The target is ComF operon protein 2 from Sporolactobacillus, possibly a single domain of it: MIIHNMMEDAVKDILEKQWGNLSISCYCSECKMDVLAMSLNRLKPHYIRNRAGMMYTKANLMTEQSRATILTAIVESSKVVSAHPCHR

The starting design is a 63-residue helical minibinder: MSEIEQIINFIEKLLKNMSNSEKKQILKIFANEFAEEGSEEEAEAIAKMLKKLEEEEKEEIAQ

Predicted complex (target, then binder):
Amino acid sequence: MIIHNMMEDAVKDILEKQWGNLSISCYCSECKMDVLAMSLNRLKPHYIRNRAGMMYTKANLMTEQSRATILTAIVESSKVVSAHPCHR
Amino acid sequence: MSEIEQIINFIEKLLKNMSNSEKKQILKIFANEFAEEGSEEEAEAIAKMLKKLEEEEKEEIAQ
């Protein structure tokens, strides 16, 4: 039995799609991961442990309001990362 | 309230503390995301929000 946070999949998919559209100071993979991690920390996790839970959670994450919430978290996180780039 | 009005009101609440520059950036991303997912009516409504915001900025400057 594996516990998985479906928000990781949802946020990752949206971030990859919108990464080039973000106004961020650095587009490196480390900054992308910082944006991903910070976005996930701003959002409520949706843990699942079986296939039925996966389908239910996925349907909820596809609502228009859920997508808007995820996008907002991503943009806000990108502003924080852009202001405090932590790379070498 | 229609589904489109519901999502527009929700988005306005999410963005209310942001600057107009930030709102414009986010609305462009929202419009692109919804259009790519086939939510064209929502994408068009978001595009209208963006256009209104730009018009309001011009009117303020002209005053």

The site comprises a helical stretch of the target from E64 to K79 and a neighbouring patch from K17 to S23. Small and hydrophobic side chains (A68, T69, L71, T72, V75) fill the middle of the stretch, with charged ones at either end. All structures and binding changes described here are computational predictions, not observations. Each round modifies the parent, the best design up to that point.

Round 1, F10W/L14M/I29V/F30L, is predicted to diminish binding. All four changes exchange one hydrophobic side chain for another in binder helices 1 and 2. Neither design can be placed reliably on the target, so contacts cannot explain the difference, and the starting design remains the parent.

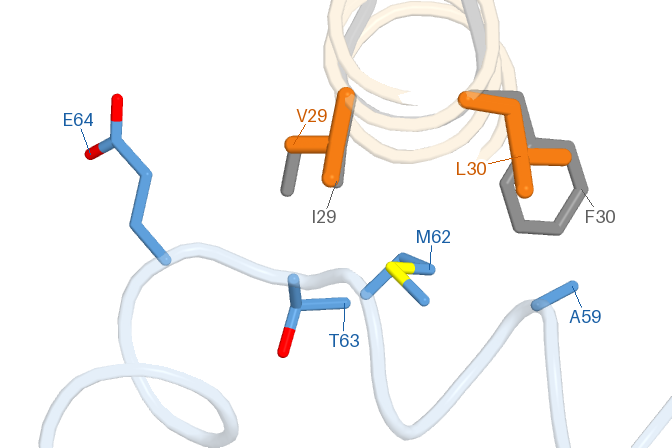
I29V and F30L near target A59, M62, T63 and E64, with the old binder overlaid on the new pose (old side chains gray, new ones orange, target residues blue). Dashes in these pictures mark polar contacts in a single prediction; the text goes by what most predictions agree on, which may be fewer bonds.

In round 2, F30L/L53V is predicted to boost binding greatly and becomes the parent. The binder now has a defined pose, with L30 in helix 2 against target A68 and L71. V53 in helix 3 makes no lasting target contact. Leucine may fit this patch better than a bulky ring, although F30L did not rescue round 1 and V53 could contribute indirectly.

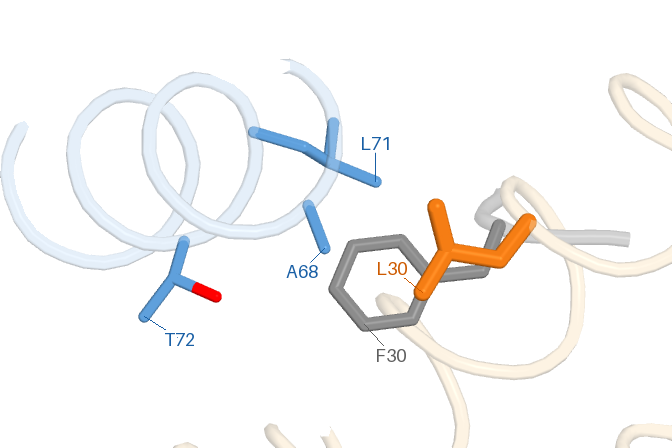
F30L beside target A68, L71 and T72.

Round 3, F10K/S21D/I26L/F34L, gives a far poorer predicted binder with no reliable pose. In the parent, F10 rests on target Q65, I26 on target T72 and V75, and F34 on target E64, while S21 has no steady partner. Removing two interface rings together probably costs too much packing.

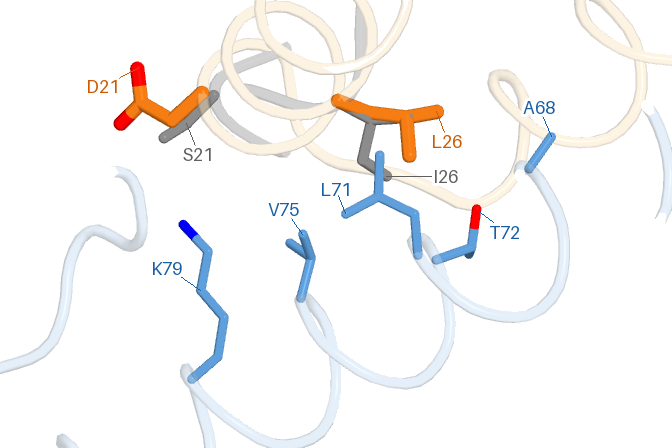
I26L and S21D overlaid on the parent's pose, near target L71, T72, V75 and K79.

The round 4 variant, I26T/F34L, is expected to be a much weaker binder. The pose becomes uncertain even with F10 intact. Both changes reduce the nonpolar surface of binder helix 2, and their effects cannot be separated.

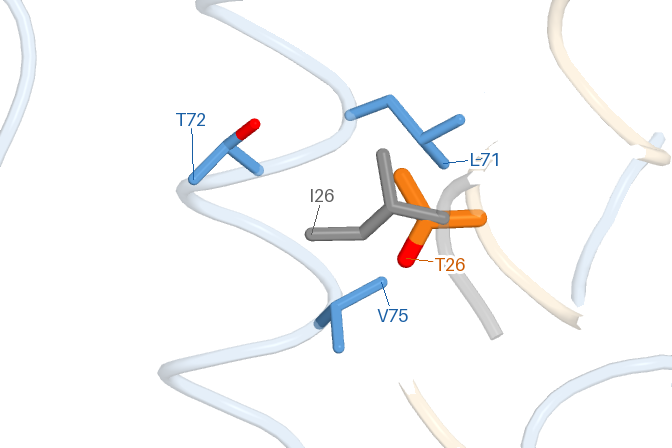
I26T with target L71, T72 and V75.

Round 5 introduces I7M/I11M/E37R, which is predicted to boost binding and is carried forward. In helix 1, M7 keeps the contacts with target E64 and Q65, and M11 settles against target A68, which I11 only grazed. R37 trades a salt bridge to target R67 for one to E64, lies against both, and hydrogen-bonds to the backbone of target M62. Binder E42 also no longer sits near E64. Less repulsion at that glutamate and fuller packing plausibly outweigh having two arginines close together.

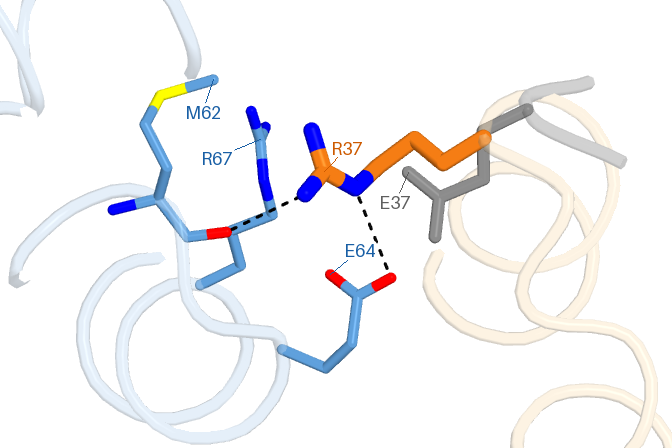
E37R among target M62, E64 and R67.

In round 6, F10I/E22K/I29V/E33M is predicted to diminish binding sharply, leaving no dependable pose. The parent's E22 and E33, both in helix 2, form salt bridges with target K79 and K17, respectively. Neither replacement can do so, while the smaller residues at 10 and 29 offer less surface to target Q65, Q18 and L71.

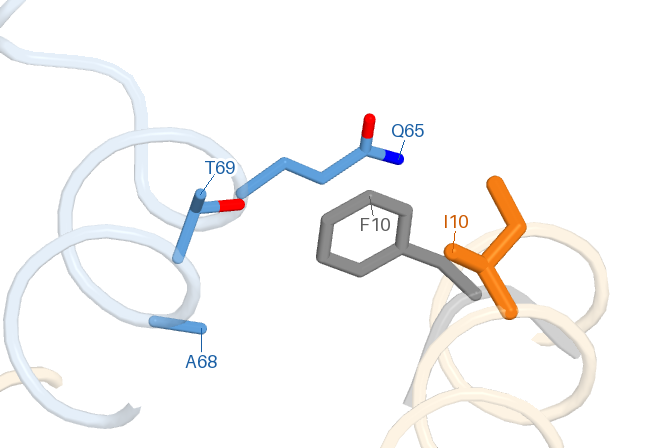
F10I superimposed on the parent's pose, with target Q65, A68 and T69.

M18A/F34G, in round 7, yields a much poorer predicted binder. Binder loop residue M18 lies on target T72 and E76, and F34 on target E64, whereas neither shortened residue holds a contact. Helix 1 also loses some packing, and glycine may destabilize helix 2.

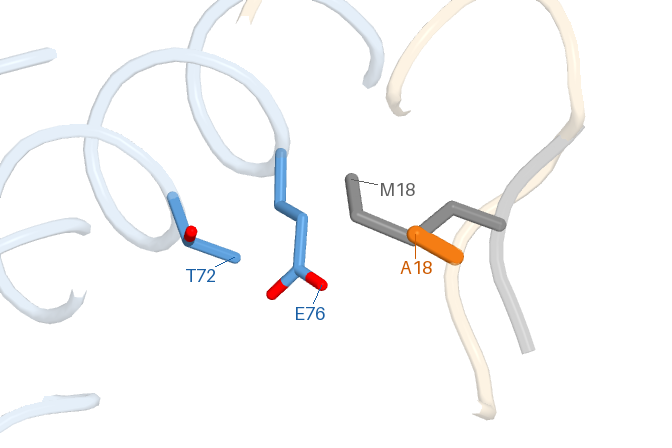
M18A next to target T72 and E76.

Round 8, M7R/F34L, is predicted to diminish binding greatly. R7 gains a salt bridge to target E64 but leaves target Q65, while L34 still touches E64. Elsewhere, binder E33 loses its bridge to target K17, and binder E42 again approaches E64. The new charge pair apparently cannot offset these costs.

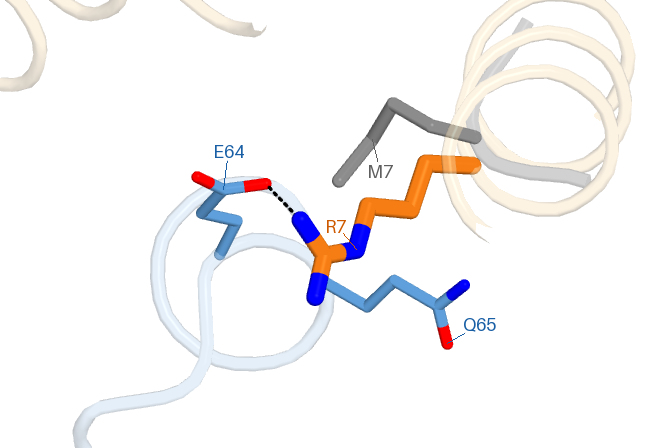
M7R with target E64 and Q65.

With I26T/I29L/S39K, the round 9 design is expected to be a weaker binder. T26 only brushes the target T72/V75 surface that I26 covered, and binder E33 separates from target K17. These losses may outweigh L29 reaching target N21. In the binder's second loop, K39 replaces serine's hydrogen bond to target E64 with a salt bridge.

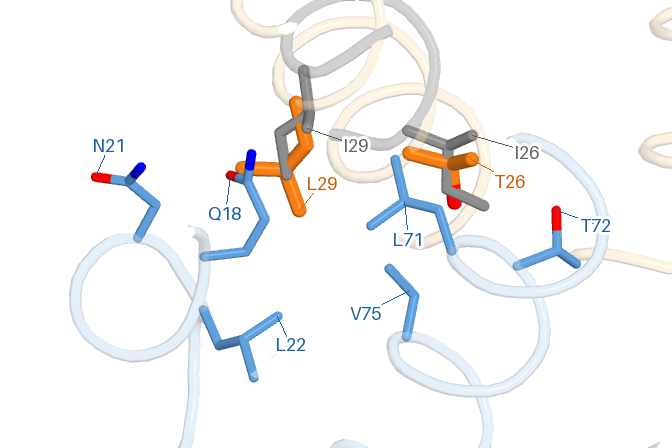
I29L and I26T facing target Q18, N21, L71, T72 and V75.

Round 10, E22V/I29L/K52R, leaves predicted binding about the same, and the parent stays. V22 gives up the salt bridge to target K79, but binder Q25 hydrogen-bonds to that lysine, perhaps compensating. L29 exchanges target Q18 for N21, and R52 has no stable target contact. Binder E33 again loses target K17, suggesting that this bridge is dispensable.

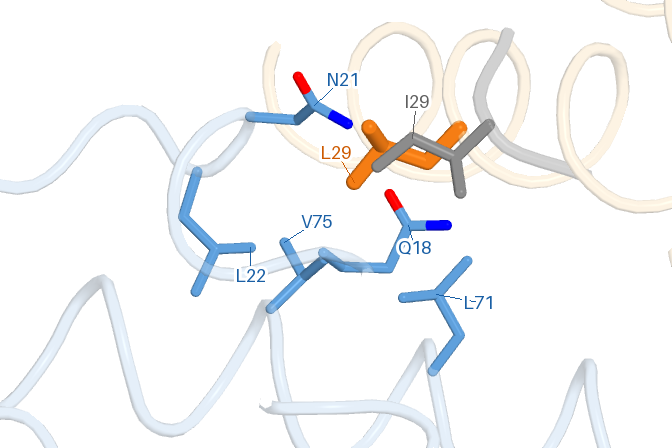
I29L with target Q18, N21, L22, L71 and V75.

Round 11 combines I29L/R37E/S39K into a poorer predicted binder. E37 recovers the bridge to target R67 but forfeits arginine's bonds to target M62 and E64. K39 pairs with E64 at the price of sitting near R67, and helix 1 loses contacts with target Q65 and T69. The added reach of L29 to target N21 seems insufficient compensation.

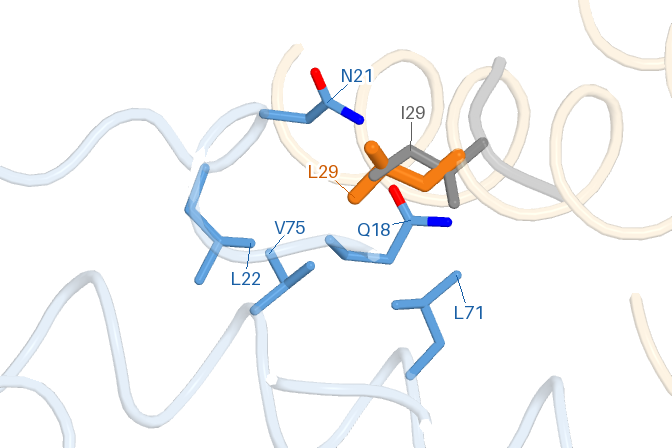
I29L near target Q18, N21 and L71.

In round 12, F10L/L14W/F34L is expected to make a far weaker binder, and no pose is trustworthy. The parent's L14, in helix 1, nestles among target A68, T69 and T72. Tryptophan may be too large there, but both interface phenylalanines are also missing.

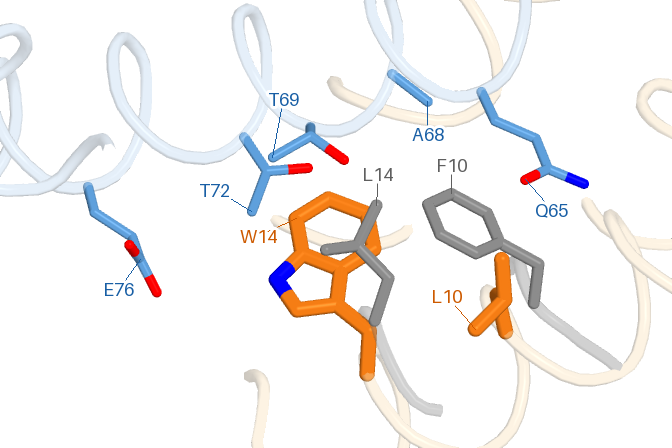
L14W and F10L placed on the parent's pose, with target Q65, A68, T69 and T72.

E22V/E33T, in round 13, is predicted to diminish binding. T33 keeps the hydrogen bond to target Q18, but binder positions 33 and 36 both lose their bridges to target K17, and R37 releases target M62. V22 behaves as in round 10, which tentatively points to threonine, a short residue less suited to helices, as the liability.

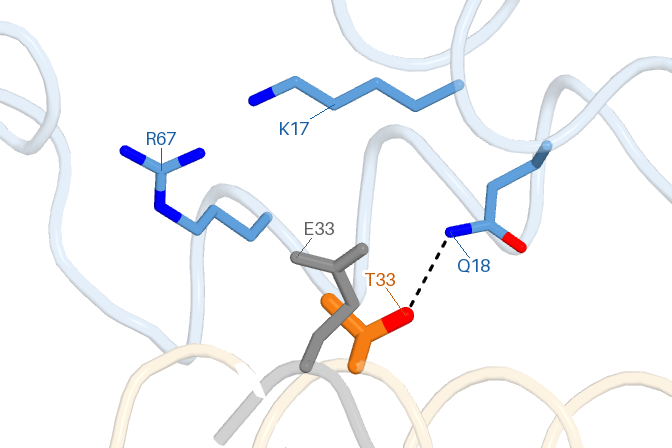
E33T beside target K17, Q18 and R67.

Round 14, L15E/L30V/R37K, produces a far poorer predicted binder without a settled pose. Valine shortens the side chain that met target A68 and L71, lysine offers fewer hydrogen-bonding options toward target M62 and E64, and glutamate adds charge where L15 skimmed target T72. Any of these could contribute.

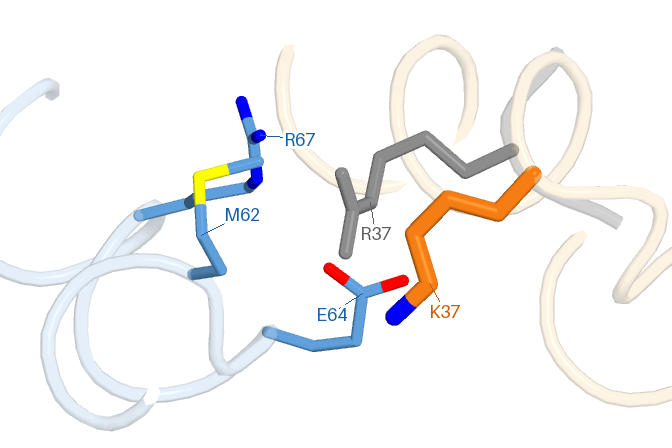
R37K overlaid on the parent's pose, near target M62, E64 and R67.

The round 15 variant, E22V/I26T/E42M/M49L, is expected to be a stronger binder and becomes the parent. V22 now lies against target V75 and E76, and T26 against target L71 and T72. Binder S21 and Q25 hydrogen-bond to target K79 in place of the salt bridge. M42 and L49 have no steady target contact and may act through helix 3. E22V and I26T brought no gain in earlier combinations, so their value probably depends on context.

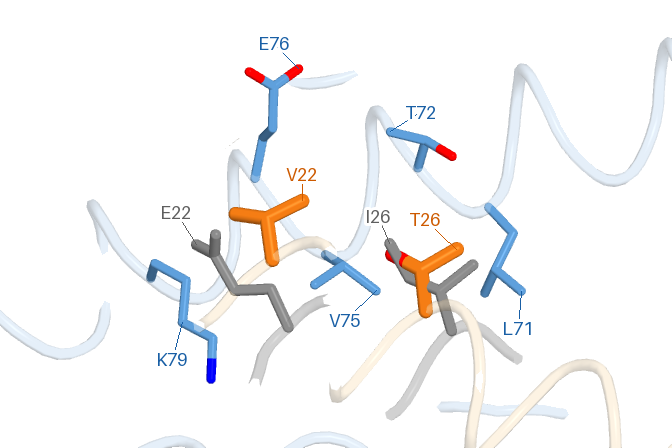
I26T and E22V with target L71, T72, V75, E76 and K79.

In round 16, F10H/I29F is predicted to diminish binding. H10 adds hydrogen bonds to target T69 and the Q65 backbone, while F29 leaves target Q18 and gains L22 and V75. Binder L14 loses target A68, and Q25 its bond to the target N21 backbone. These mixed shifts do not clearly explain the result.

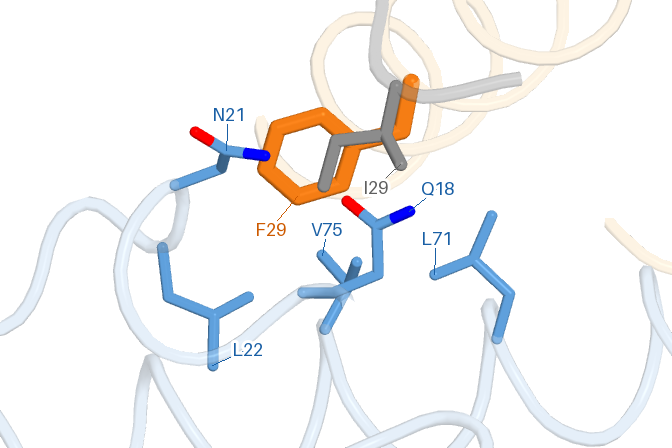
I29F among target Q18, N21, L22, L71 and V75.

Round 17, L14Y/T26L/I29L, gives a much poorer predicted binder. Y14 retains only target T72, losing A68 and T69. L26 gains target V75 and L29 loses target Q18, while binder M11 and M18 come away from A68 and T72, respectively. The large ring may be prying this part of the binder off the target.

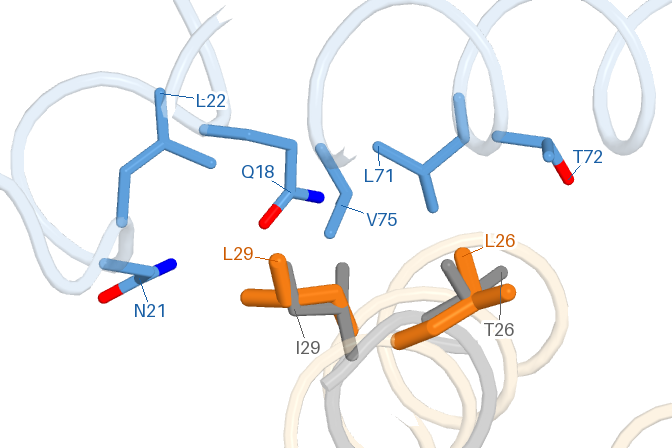
I29L and T26L opposite target Q18, N21, L71, T72 and V75.

With F10L/L14V, the round 18 design is expected to be a weaker binder. L10 still meets target Q65, but V14 reaches only target T72. Valine may be too short here, although losing the ring at position 10 could matter as much.

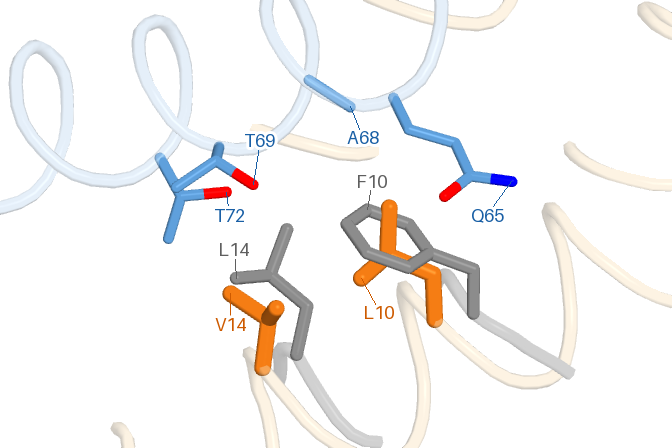
L14V and F10L beside target Q65, A68, T69 and T72.

Round 19, I29L/S39K, is predicted to boost binding and is kept. L29 touches target Q18, N21 and L71 just as I29 did, and K39 makes glancing contact with target E64, where S39 had no steady partner. Charge attraction may help, but the contacts give no clear explanation, especially as binder L14 loses target A68 and T69. The same pair appeared in the poorer predicted binders of rounds 9 and 11, again suggesting that context matters.

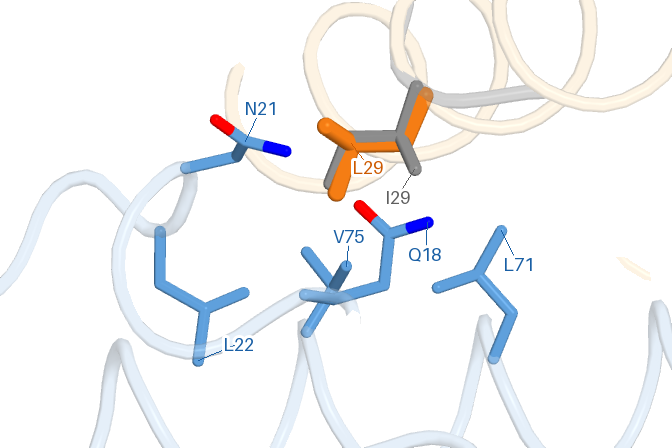
I29L alongside target Q18, N21, L22, L71 and V75.

The best design overall carries I7M/I11M/E22V/I26T/I29L/F30L/E37R/S39K/E42M/M49L/L53V. It has a confidently modelled interface and is expected to be a far stronger binder than the start.

Its sequence is: MSEIEQMINFMEKLLKNMSNSVKKQTLKLLANEFAERGKEEMAEAIAKLLKKVEEEEKEEIAQ

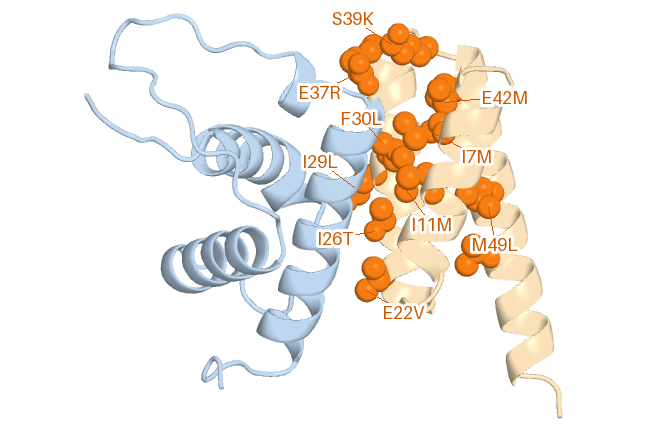
The final complex, with the target pale blue, the binder pale orange and side chains that differ from the start as orange spheres.

The predictions favor a binder that covers the middle of the target helix with medium-sized, mostly aliphatic side chains: M11 and L30 on target A68, L29 and L30 on L71, L14, M18 and T26 on T72, and V22 on V75. At one end they favor binder M7, F10 and F34 against target E64 and Q65, with R37 supplying a positive partner for E64 and E33 a negative one for target R67. At the other, hydrogen bonds from binder S21 and Q25 can stand in for a salt bridge to target K79.

They disfavor replacing binder F10, L14 or especially F34, truncating M18, and shortening L30 or E33, although each was tested only alongside other changes. An added salt bridge or hydrogen bond is no assurance of better predicted binding when packing is lost elsewhere.